# Reshaping a FliS Binder, One Variant at a Time

The target is the flagellar biosynthesis protein FliS from Hyphomicrobiales, and the binder is a 68-residue minibinder.

Target sequence: MPKRAVKQAGAGLVGEKVMTGNERAKAAYQETQAETSLHAGNAEEATLVVLGELLKSMRQFSENADPQGEKPEVRAHHFSRALTIIYALQSGLDLDRGGALSGKLFQIYEYARQALIKDLRSGRDDTVSSAYDALSEVLNAWQTAYQEGLDK

Starting binder: SENLKFLKEVYSAADEGPDGQKEFIKEDLVEEFGEEAAEEIMENVDLTEEDVEFTKELIKLVLESVLQ

A model of the two together, with the target as the first chain:
Amino acid sequence: MPKRAVKQAGAGLVGEKVMTGNERAKAAYQETQAETSLHAGNAEEATLVVLGELLKSMRQFSENADPQGEKPEVRAHHFSRALTIIYALQSGLDLDRGGALSGKLFQIYEYARQALIKDLRSGRDDTVSSAYDALSEVLNAWQTAYQEGLDK
Amino acid sequence: SENLKFLKEVYSAADEGPDGQKEFIKEDLVEEFGEEAAEEIMENVDLTEEDVEFTKELIKLVLESVLQ
């Protein structure tokens, strides 16, 4: 039987000397994550940053929803990333103060999660674009409210 | 609380590397869609070490925002 631990470690060693296409994607990803880690100074700002990252990944997935398209690696990467972000957002709502707004946000995040899974299985963008639009409206409303709060 | 425990489990799975995080995602999908559908979905999940680090940073960010 092949050694799983060796294979897993080997997957990360491709770019030891020469930067490959995977390493360029990793660098772009790390740049985004560094901005997220450095920028979030409060709970509202953190939510805006994380929601922005979710939308970026949903768009990348939607544009590459066809598994037989040109960029199956981008499709898989951003599906996985979007799903992980949704887990974090939903878990954060469960830890935070409840209320009707938290319940509505949980449902919107769940809609996005279901849309991603459905469209992954179909290989078509049947629902993710609609979920993207719904989340974009939420982000726009929060960005507006956040900016108005800063003016006070 | 149970939600804090859940976030720690996600972090711990990611800390085991891409395969650990993939296994956590699969278990969640099995609960909702069944094993056959979950396996189909997981064929299209691609996680790198950088994705694992992103997950850890994301969870830290969420925890800091809630605990503040």

Every structure and binding outcome here was computed from predicted interfaces; none has been measured. Each variant is compared with the parent sequence, meaning the best design so far.

## 1. E32W

What happens to predicted affinity for FliS when E32W is introduced into the binder?

Result: Affinity is predicted to fall. The parent sequence stays as it was. Glu32 sits on the binder's second helix, where it forms a salt bridge with the target's Arg113 and a hydrogen bond with Gln114, despite having the like-charged Glu110 nearby. With Trp32, the model no longer settles on a placement it trusts. A likely reason is charge: tryptophan is neutral and cannot replace the salt bridge to Arg113.

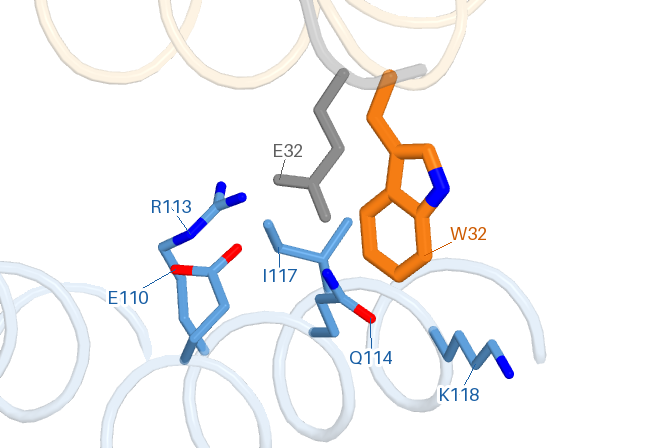
The E32W mutation, with the old side chain in gray, the new one in orange and target residues Glu110, Arg113, Gln114, Ile117 and Lys118 in blue. Only one of the repeated predictions is pictured each time, with dashes for its possible hydrogen bonds; some don't hold up in repeat predictions, and the text doesn't count them.

## 2. D28Y

Does D28Y leave the binder binding FliS better or worse than the parent sequence, according to the model?

Result: Worse, by prediction, so the mutation is not kept. Asp28 is also on helix 2. In the parent it hydrogen-bonds to the target's Tyr87 and rests against that same ring. The tyrosine variant gives no reliable docked position, so there are no new contacts to read. Tyrosine can still form hydrogen bonds, but it is much larger than aspartate and carries no charge; the extra bulk may be hard to fit against Tyr87.

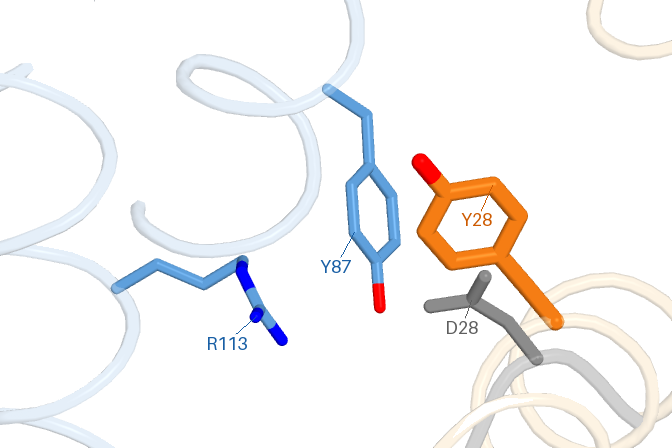
The D28Y mutation, shown with target residues Tyr87 and Arg113.

## 3. E50W

Relative to the parent sequence, would E50W be expected to raise or lower binding to the target?

Result: Lower it, most likely. The parent sequence is unchanged. Glu50 lies near the beginning of helix 4 and has no lasting contact with FliS. Once it becomes tryptophan, the predicted complex loses its definition. No target contact is given up at this position, so the contacts do not explain the drop.

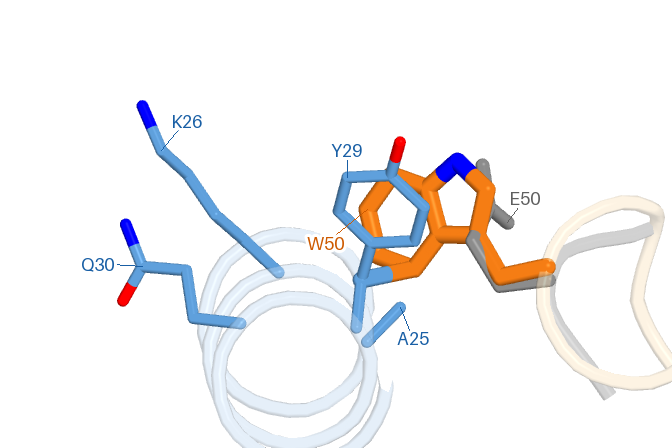
The E50W mutation, shown with target residues Ala25, Lys26, Tyr29 and Gln30.

## 4. K8L

What happens to predicted affinity when K8L is introduced into the binder?

Result: Affinity is predicted to rise, and K8L is carried forward into the parent sequence. Residue 8 is on helix 1. Neither the original lysine nor the new leucine makes a steady contact with FliS, so the gain cannot be traced to the interface. The mutation swaps a positive charge for a greasy side chain, but the contacts do not say why that helps.

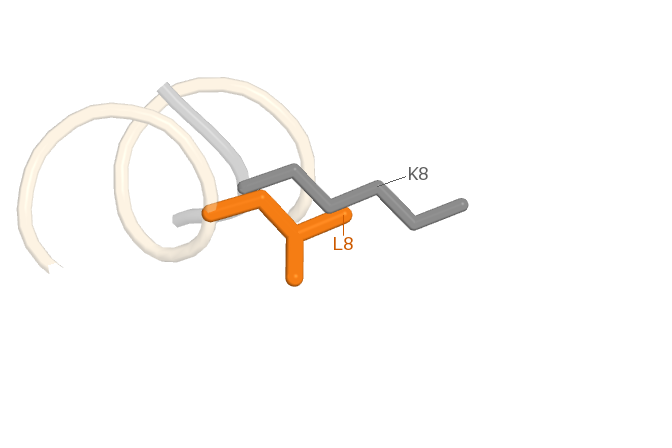
The K8L mutation on the binder's first helix, with no target residue close enough to be drawn.

## 5. L58D

Does the model rank the binder with L58D better or worse than the parent sequence at binding FliS?

Result: Far worse, by prediction. The mutation is dropped. Leu58, on helix 4, is surrounded by target residues: Leu38, Val50, Thr84, Ile85 and Ala88. The aspartate variant yields no dependable pose. The probable reason is polarity, since this mostly greasy patch offers little to repay a buried negative charge.

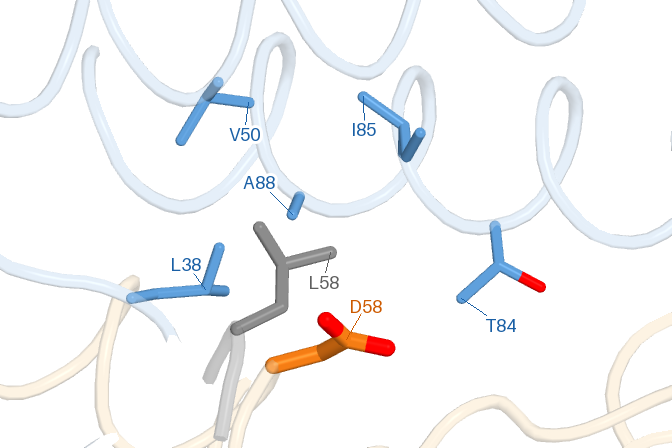
The L58D mutation, laid onto the earlier design's pose, with target residues Leu38, Val50, Thr84, Ile85 and Ala88.

## 6. L58F

Relative to the parent sequence, would L58F be expected to raise or lower binding to the target?

Result: Raise it, most likely, and by a large margin. L58F joins K8L in the parent sequence. The leucine's contacts with Leu38, Thr84 and Ile85 give way to a new set: Phe58 packs against the target's Ala46, Thr47, Val50, Ala88 and Leu89. The whole binder shifts a little, and Val10 now meets Ser91 while Ile25 meets Tyr87. Phenylalanine is larger than leucine and just as greasy, so it probably fills this part of the target more fully.

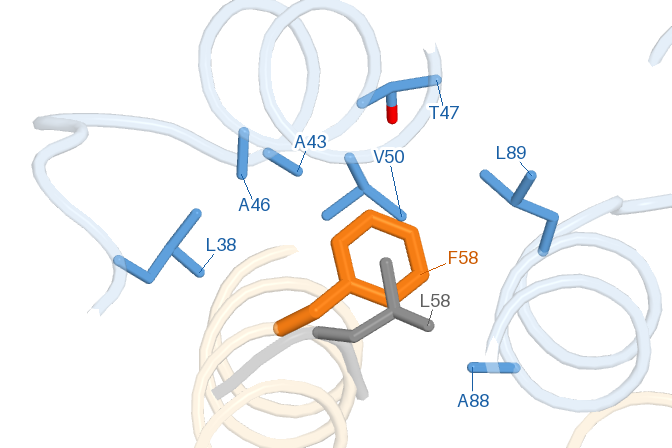
The L58F mutation, with the old binder laid onto the new pose, and target residues Leu38, Ala43, Ala46, Thr47, Val50, Ala88 and Leu89.

## 7. N3R

What happens to predicted affinity for FliS when N3R is introduced into the binder?

Result: Affinity is predicted to hold steady, and the parent sequence keeps its asparagine. Asn3, near the start of helix 1, hydrogen-bonds to the target's Asp94 and Asp96 in the parent. Arg3 might be expected to favor those acidic residues, yet in this pose it lies against Ser91 instead. The binder shifts as well: Gln21 gains a hydrogen bond to Ser80, while Val10 loses its contact with Ser91. These gains and losses may roughly cancel.

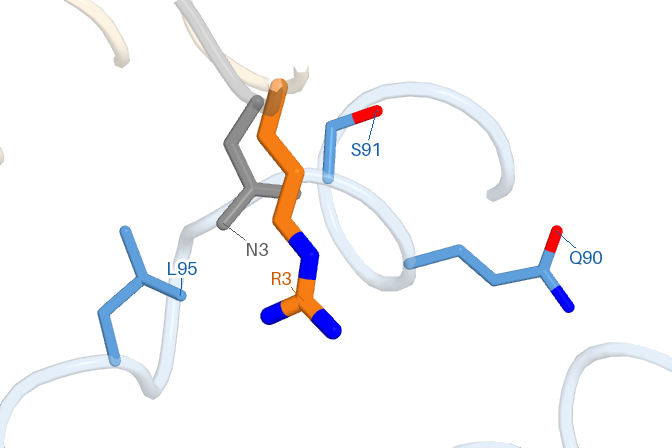
The N3R mutation, with the old binder laid onto the new pose, and target residues Gln90, Ser91 and Leu95.

## 8. L61G

Does L61G leave the binder binding FliS better or worse than the parent sequence, by the model's estimate?

Result: Neither; predicted binding looks about equal. The parent sequence stands. Leu61, toward the end of helix 4, only grazes the target's Leu38, Ala40, Asn42, Ala43 and Ala46. Glycine has no side chain to reach them and makes no steady contact. The loss probably costs little because the leucine was contributing little, though the pose also shifts slightly around helix 1.

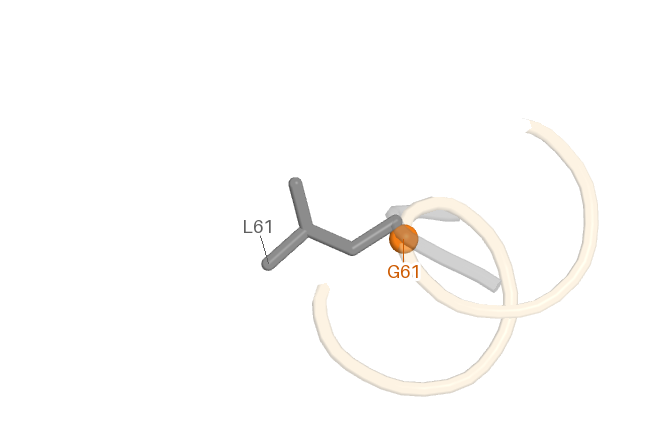
The L61G mutation, with the old binder laid onto the new pose and no target residue close enough to be drawn.

## 9. D19Q/E32Q/E40M/E50P

Relative to the parent sequence, would D19Q/E32Q/E40M/E50P be expected to raise or lower binding to the target?

Result: Lower it, most likely, and severely. None of the four mutations is kept. In the parent, Glu32 forms a salt bridge with the target's Arg113, and Glu40, on helix 3, forms another with Arg121. Asp19 has no steady contact, and Glu50 just reaches Thr36. The variant has no credible pose. Removing the two negative charges that face arginines may well contribute, but four changes arrive together and the damage cannot be divided among them.

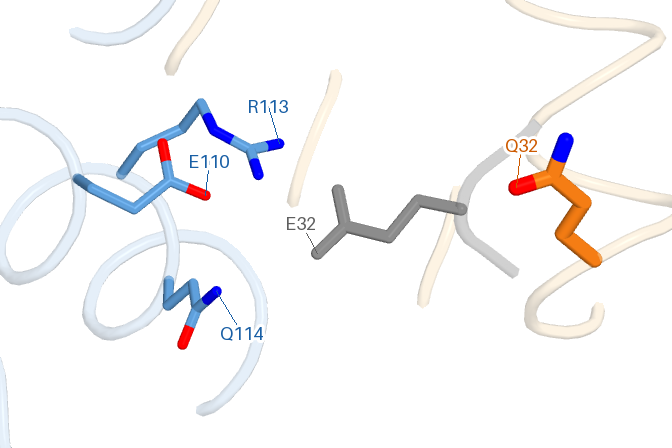
The E32Q mutation from this variant, laid onto the earlier design's pose, with target residues Glu110, Arg113 and Gln114.

## 10. F33V

What happens to predicted affinity when F33V is introduced into the binder?

Result: Affinity is predicted to stay about where it was, so Phe33 remains in the parent sequence. This helix 2 residue packs against the target's Ile117. Valine is smaller and makes only slight contact with Ile117 and Arg121, in a pose that differs from the parent's. Both side chains are greasy, which may be enough at this spot, although the changed pose makes a direct comparison uncertain.

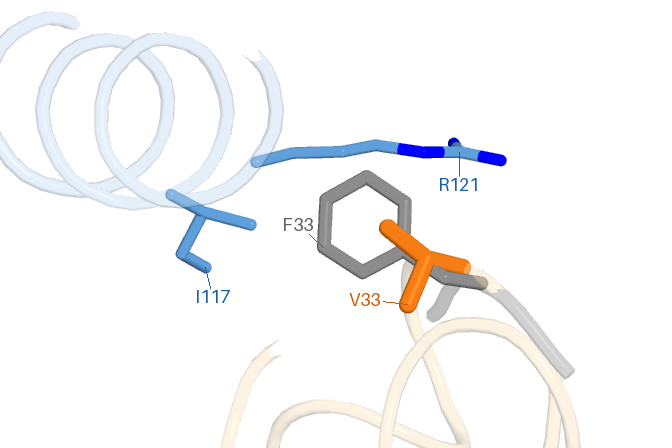
The F33V mutation, with the old binder laid onto the new pose, and target residues Ile117 and Arg121.

## 11. L7M

Does the model put the binder with L7M ahead of the parent sequence or behind it?

Result: Neither; the two are predicted to bind about equally well. The parent sequence is retained. Leu7, on helix 1, packs against the target's Ser91. Met7 touches Ser91 and the neighboring Gly92 only lightly. Leucine and methionine are similar in size and both greasy, so a small effect is unsurprising.

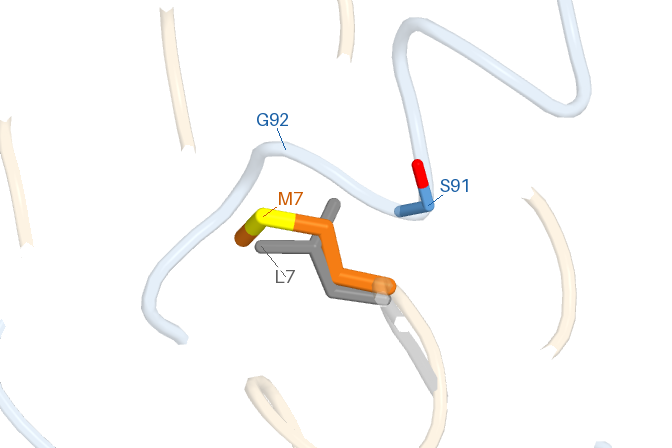
The L7M mutation, shown with target residues Ser91 and Gly92.

## 12. D19N

Relative to the parent sequence, would D19N be expected to raise or lower binding to the target?

Result: Neither; it would likely leave binding unchanged. Asp19 stays in the parent sequence. It sits at the start of helix 2, away from any steady target contact, and Asn19 is equally detached. The change removes a negative charge while keeping nearly the same size, and the interface appears indifferent.

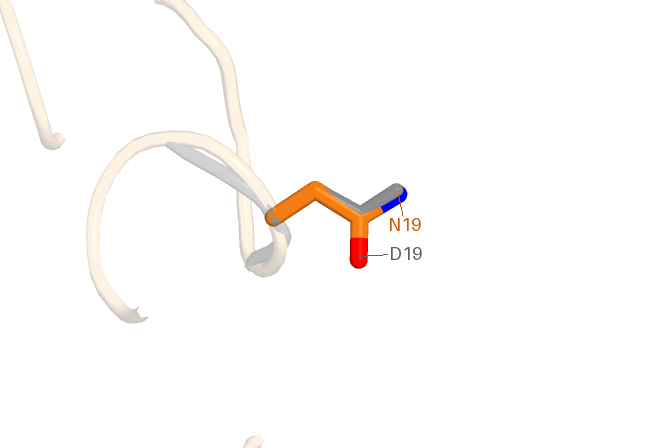
The D19N mutation, with the old binder laid onto the new pose and no target residue close enough to be drawn.

## 13. D51E

What happens to predicted affinity for FliS when D51E is introduced into the binder?

Result: Affinity is predicted to hold steady, and the parent sequence does not change. Asp51, on helix 4, hydrogen-bonds to the target's His77 and forms a salt bridge with Arg81. Glu51 keeps the first interaction but loses the second, and Asn44 elsewhere gives up its hydrogen bond to Arg75. Glutamate preserves the negative charge beside a positively charged residue, which may help explain why the lost contacts cost so little.

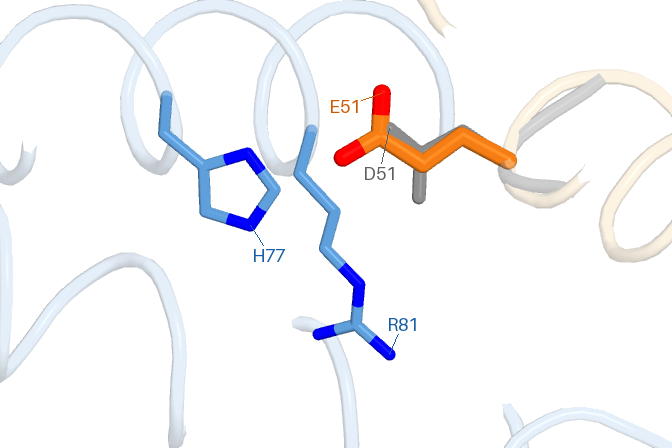
The D51E mutation, with the old binder laid onto the new pose, and target residues His77 and Arg81.

## 14. E23I

Is the binder with E23I predicted to bind FliS better or worse than the parent sequence?

Result: Far worse, by prediction, and the mutation is discarded. Glu23 is on helix 2 and has no steady contact with FliS in the parent. With isoleucine there, the model finds no convincing arrangement of the two proteins. Nothing at the interface accounts for so large a drop. It is a reminder that a residue without contacts is not necessarily free to change.

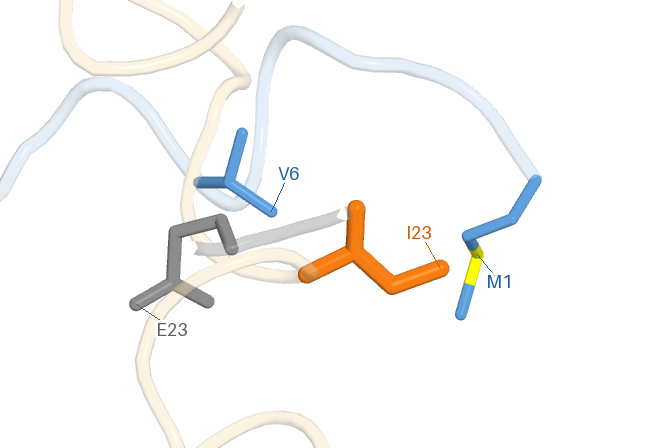
The E23I mutation, laid onto the earlier design's pose, with target residues Met1 and Val6.

## 15. F58T

Relative to the parent sequence, would F58T be expected to raise or lower binding to the target?

Result: Lower it, most likely, and by a wide margin. Phe58 stays. It packs against the target's Ala46, Thr47, Val50, Ala88 and Leu89, whereas Thr58 keeps only Val50. The binder also shifts, and Phe54 loses its contact with Ser37. Threonine is smaller and more polar than phenylalanine, so it probably leaves much of this greasy surface uncovered.

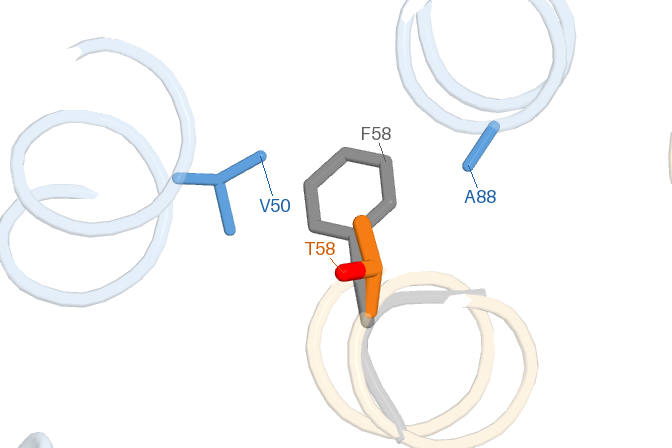
The F58T mutation, with the old binder laid onto the new pose, and target residues Val50 and Ala88.

## 16. D19H/E50N/D51L/T55M

What happens to predicted affinity when D19H/E50N/D51L/T55M is introduced into the binder?

Result: Affinity is predicted to fall sharply, and the parent sequence carries on without these mutations. Asp51 contacts the target's His77 and Arg81, Thr55 packs against Thr84, Ile85 and Ala88, Glu50 touches Thr36 weakly, and Asp19 contacts nothing steadily. The variant's pose cannot be trusted. Leucine at 51 removes the charge that pairs with Arg81, a plausible part of the problem, but the combination does not show which mutation matters most.

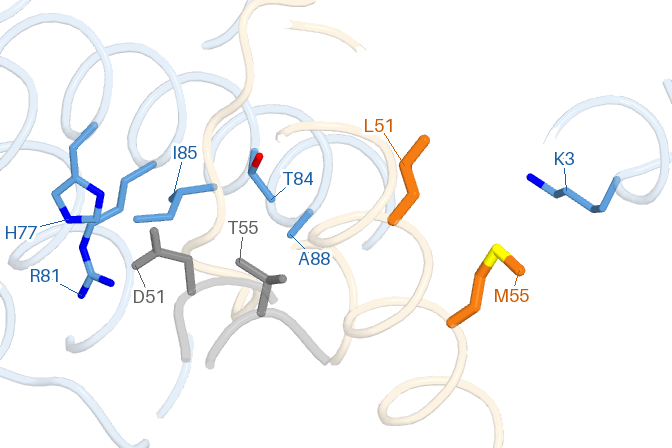
The T55M and D51L mutations from this variant, laid onto the earlier design's pose, with target residues Lys3, His77, Arg81, Thr84, Ile85 and Ala88.

## 17. E50D

Does E50D make the binder better or worse than the parent sequence at binding FliS, as modelled?

Result: Neither; predicted binding is about equal, and Glu50 is retained. Its faint contact with the target's Thr36 disappears in the shorter aspartate. The negative charge remains, and there was little contact to lose.

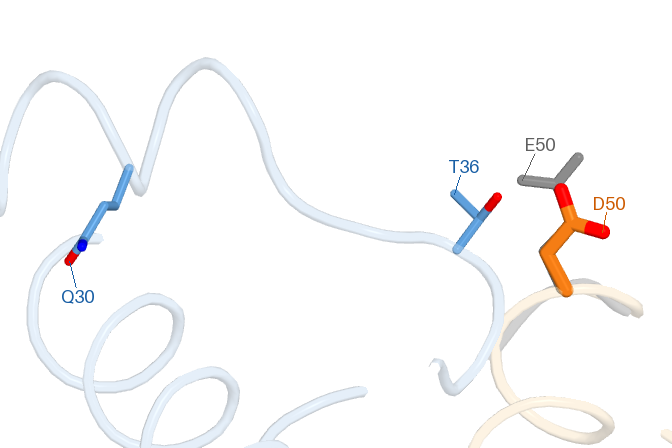
The E50D mutation, shown with target residues Gln30 and Thr36.

## 18. I25S

Relative to the parent sequence, would I25S be expected to raise or lower binding to the target?

Result: Lower it, most likely, and by a lot. The parent sequence keeps Ile25, a helix 2 residue that packs against the target's Tyr87. The serine variant has no well-defined pose. Serine is small and polar, so it probably cannot supply the greasy contact that isoleucine offers the tyrosine ring.

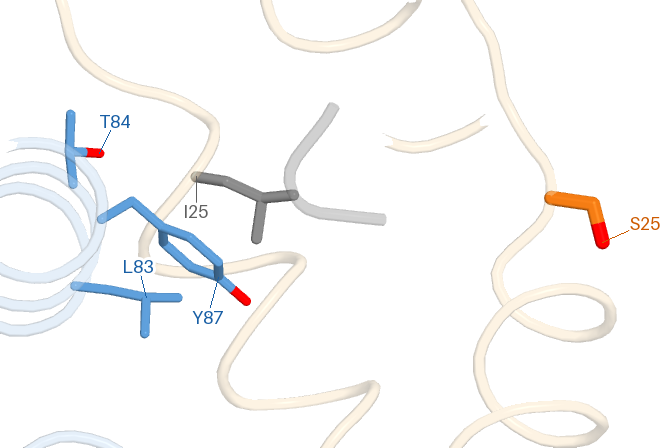
The I25S mutation, laid onto the earlier design's pose, with target residues Leu83, Thr84 and Tyr87.

## 19. N3R/V10H/F33K/E57Q

What happens to predicted affinity for FliS when N3R/V10H/F33K/E57Q is introduced into the binder?

Result: Affinity is predicted to rise, and all four mutations enter the parent sequence. Arg3 now forms a salt bridge with the target's Asp94 and hydrogen bonds to the backbone of Gly92 and Leu93. His10 packs against Tyr87, Ala88 and Ser91 and hydrogen-bonds to Ser91, where Val10 met only Ser91. Lys33 still packs on Ile117 but sits near the like-charged Arg121, and Gln57 keeps Glu57's contacts with Leu38. The added polar contacts at 3 and 10 may help, but the gain belongs to the set: N3R alone was neutral in an earlier parent, and the other three were not tested singly.

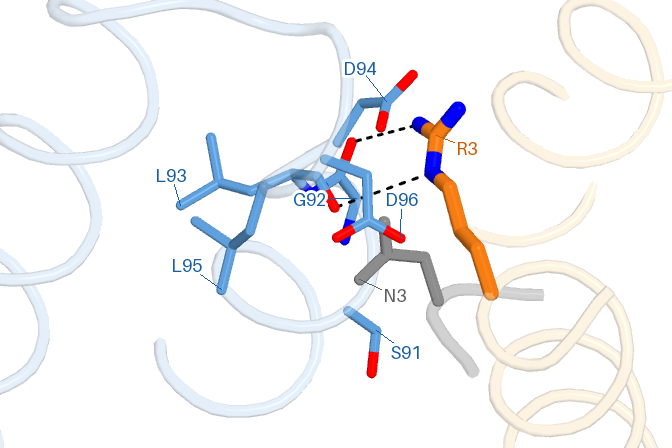
The N3R mutation from this variant, shown with target residues Ser91, Gly92, Leu93, Asp94, Leu95 and Asp96.

## The best design

The overall best is the variant from trial 19, which combines K8L, L58F, N3R, V10H, F33K and E57Q. It is predicted to bind far better than the starting binder, with a confidently modelled interface.

Final binder: SERLKFLLEHYSAADEGPDGQKEFIKEDLVEEKGEEAAEEIMENVDLTEEDVEFTKQFIKLVLESVLQ

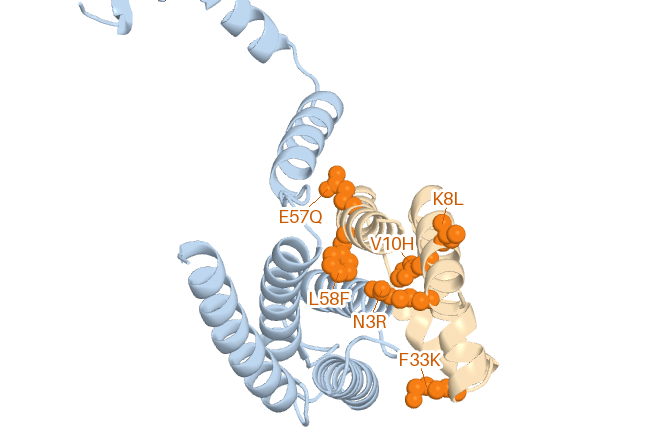
The whole final complex, with the target in pale blue, the binder in pale orange and the side chains that differ from the start as orange spheres.

## What this target wants from a binder

The predictions favor a large, greasy side chain at binder position 58, facing the target's Ala46, Val50, Ala88 and Leu89. Phenylalanine does better than leucine there, while threonine and aspartate do far worse. Position 25 also favors a greasy residue against Tyr87: isoleucine works and serine does not.

Around this core, the predictions favor negative charge opposite the target's arginines. Glu32 faces Arg113, and tryptophan there is unfavorable. Glu40 faces Arg121, though its replacement was tried only within a failed group. At position 51, near Arg81, aspartate and glutamate perform alike; leucine appeared only in another failed group. Asp28, beside Tyr87, is better left alone than changed to tyrosine.

At the other edge, Arg3 and His10 make promising polar contacts around Ser91 and Asp94, but their separate value is unsettled. Positions 7, 33 and 61 tolerate at least some substitution, and so do 19 and 50 when the change is small.

The main things to avoid are polar or undersized residues at 58 and 25, and loss of the charge at 32. Positions without contacts also deserve care: E23I and E50W are predicted to hurt, while K8L helps, and the interface explains none of the three.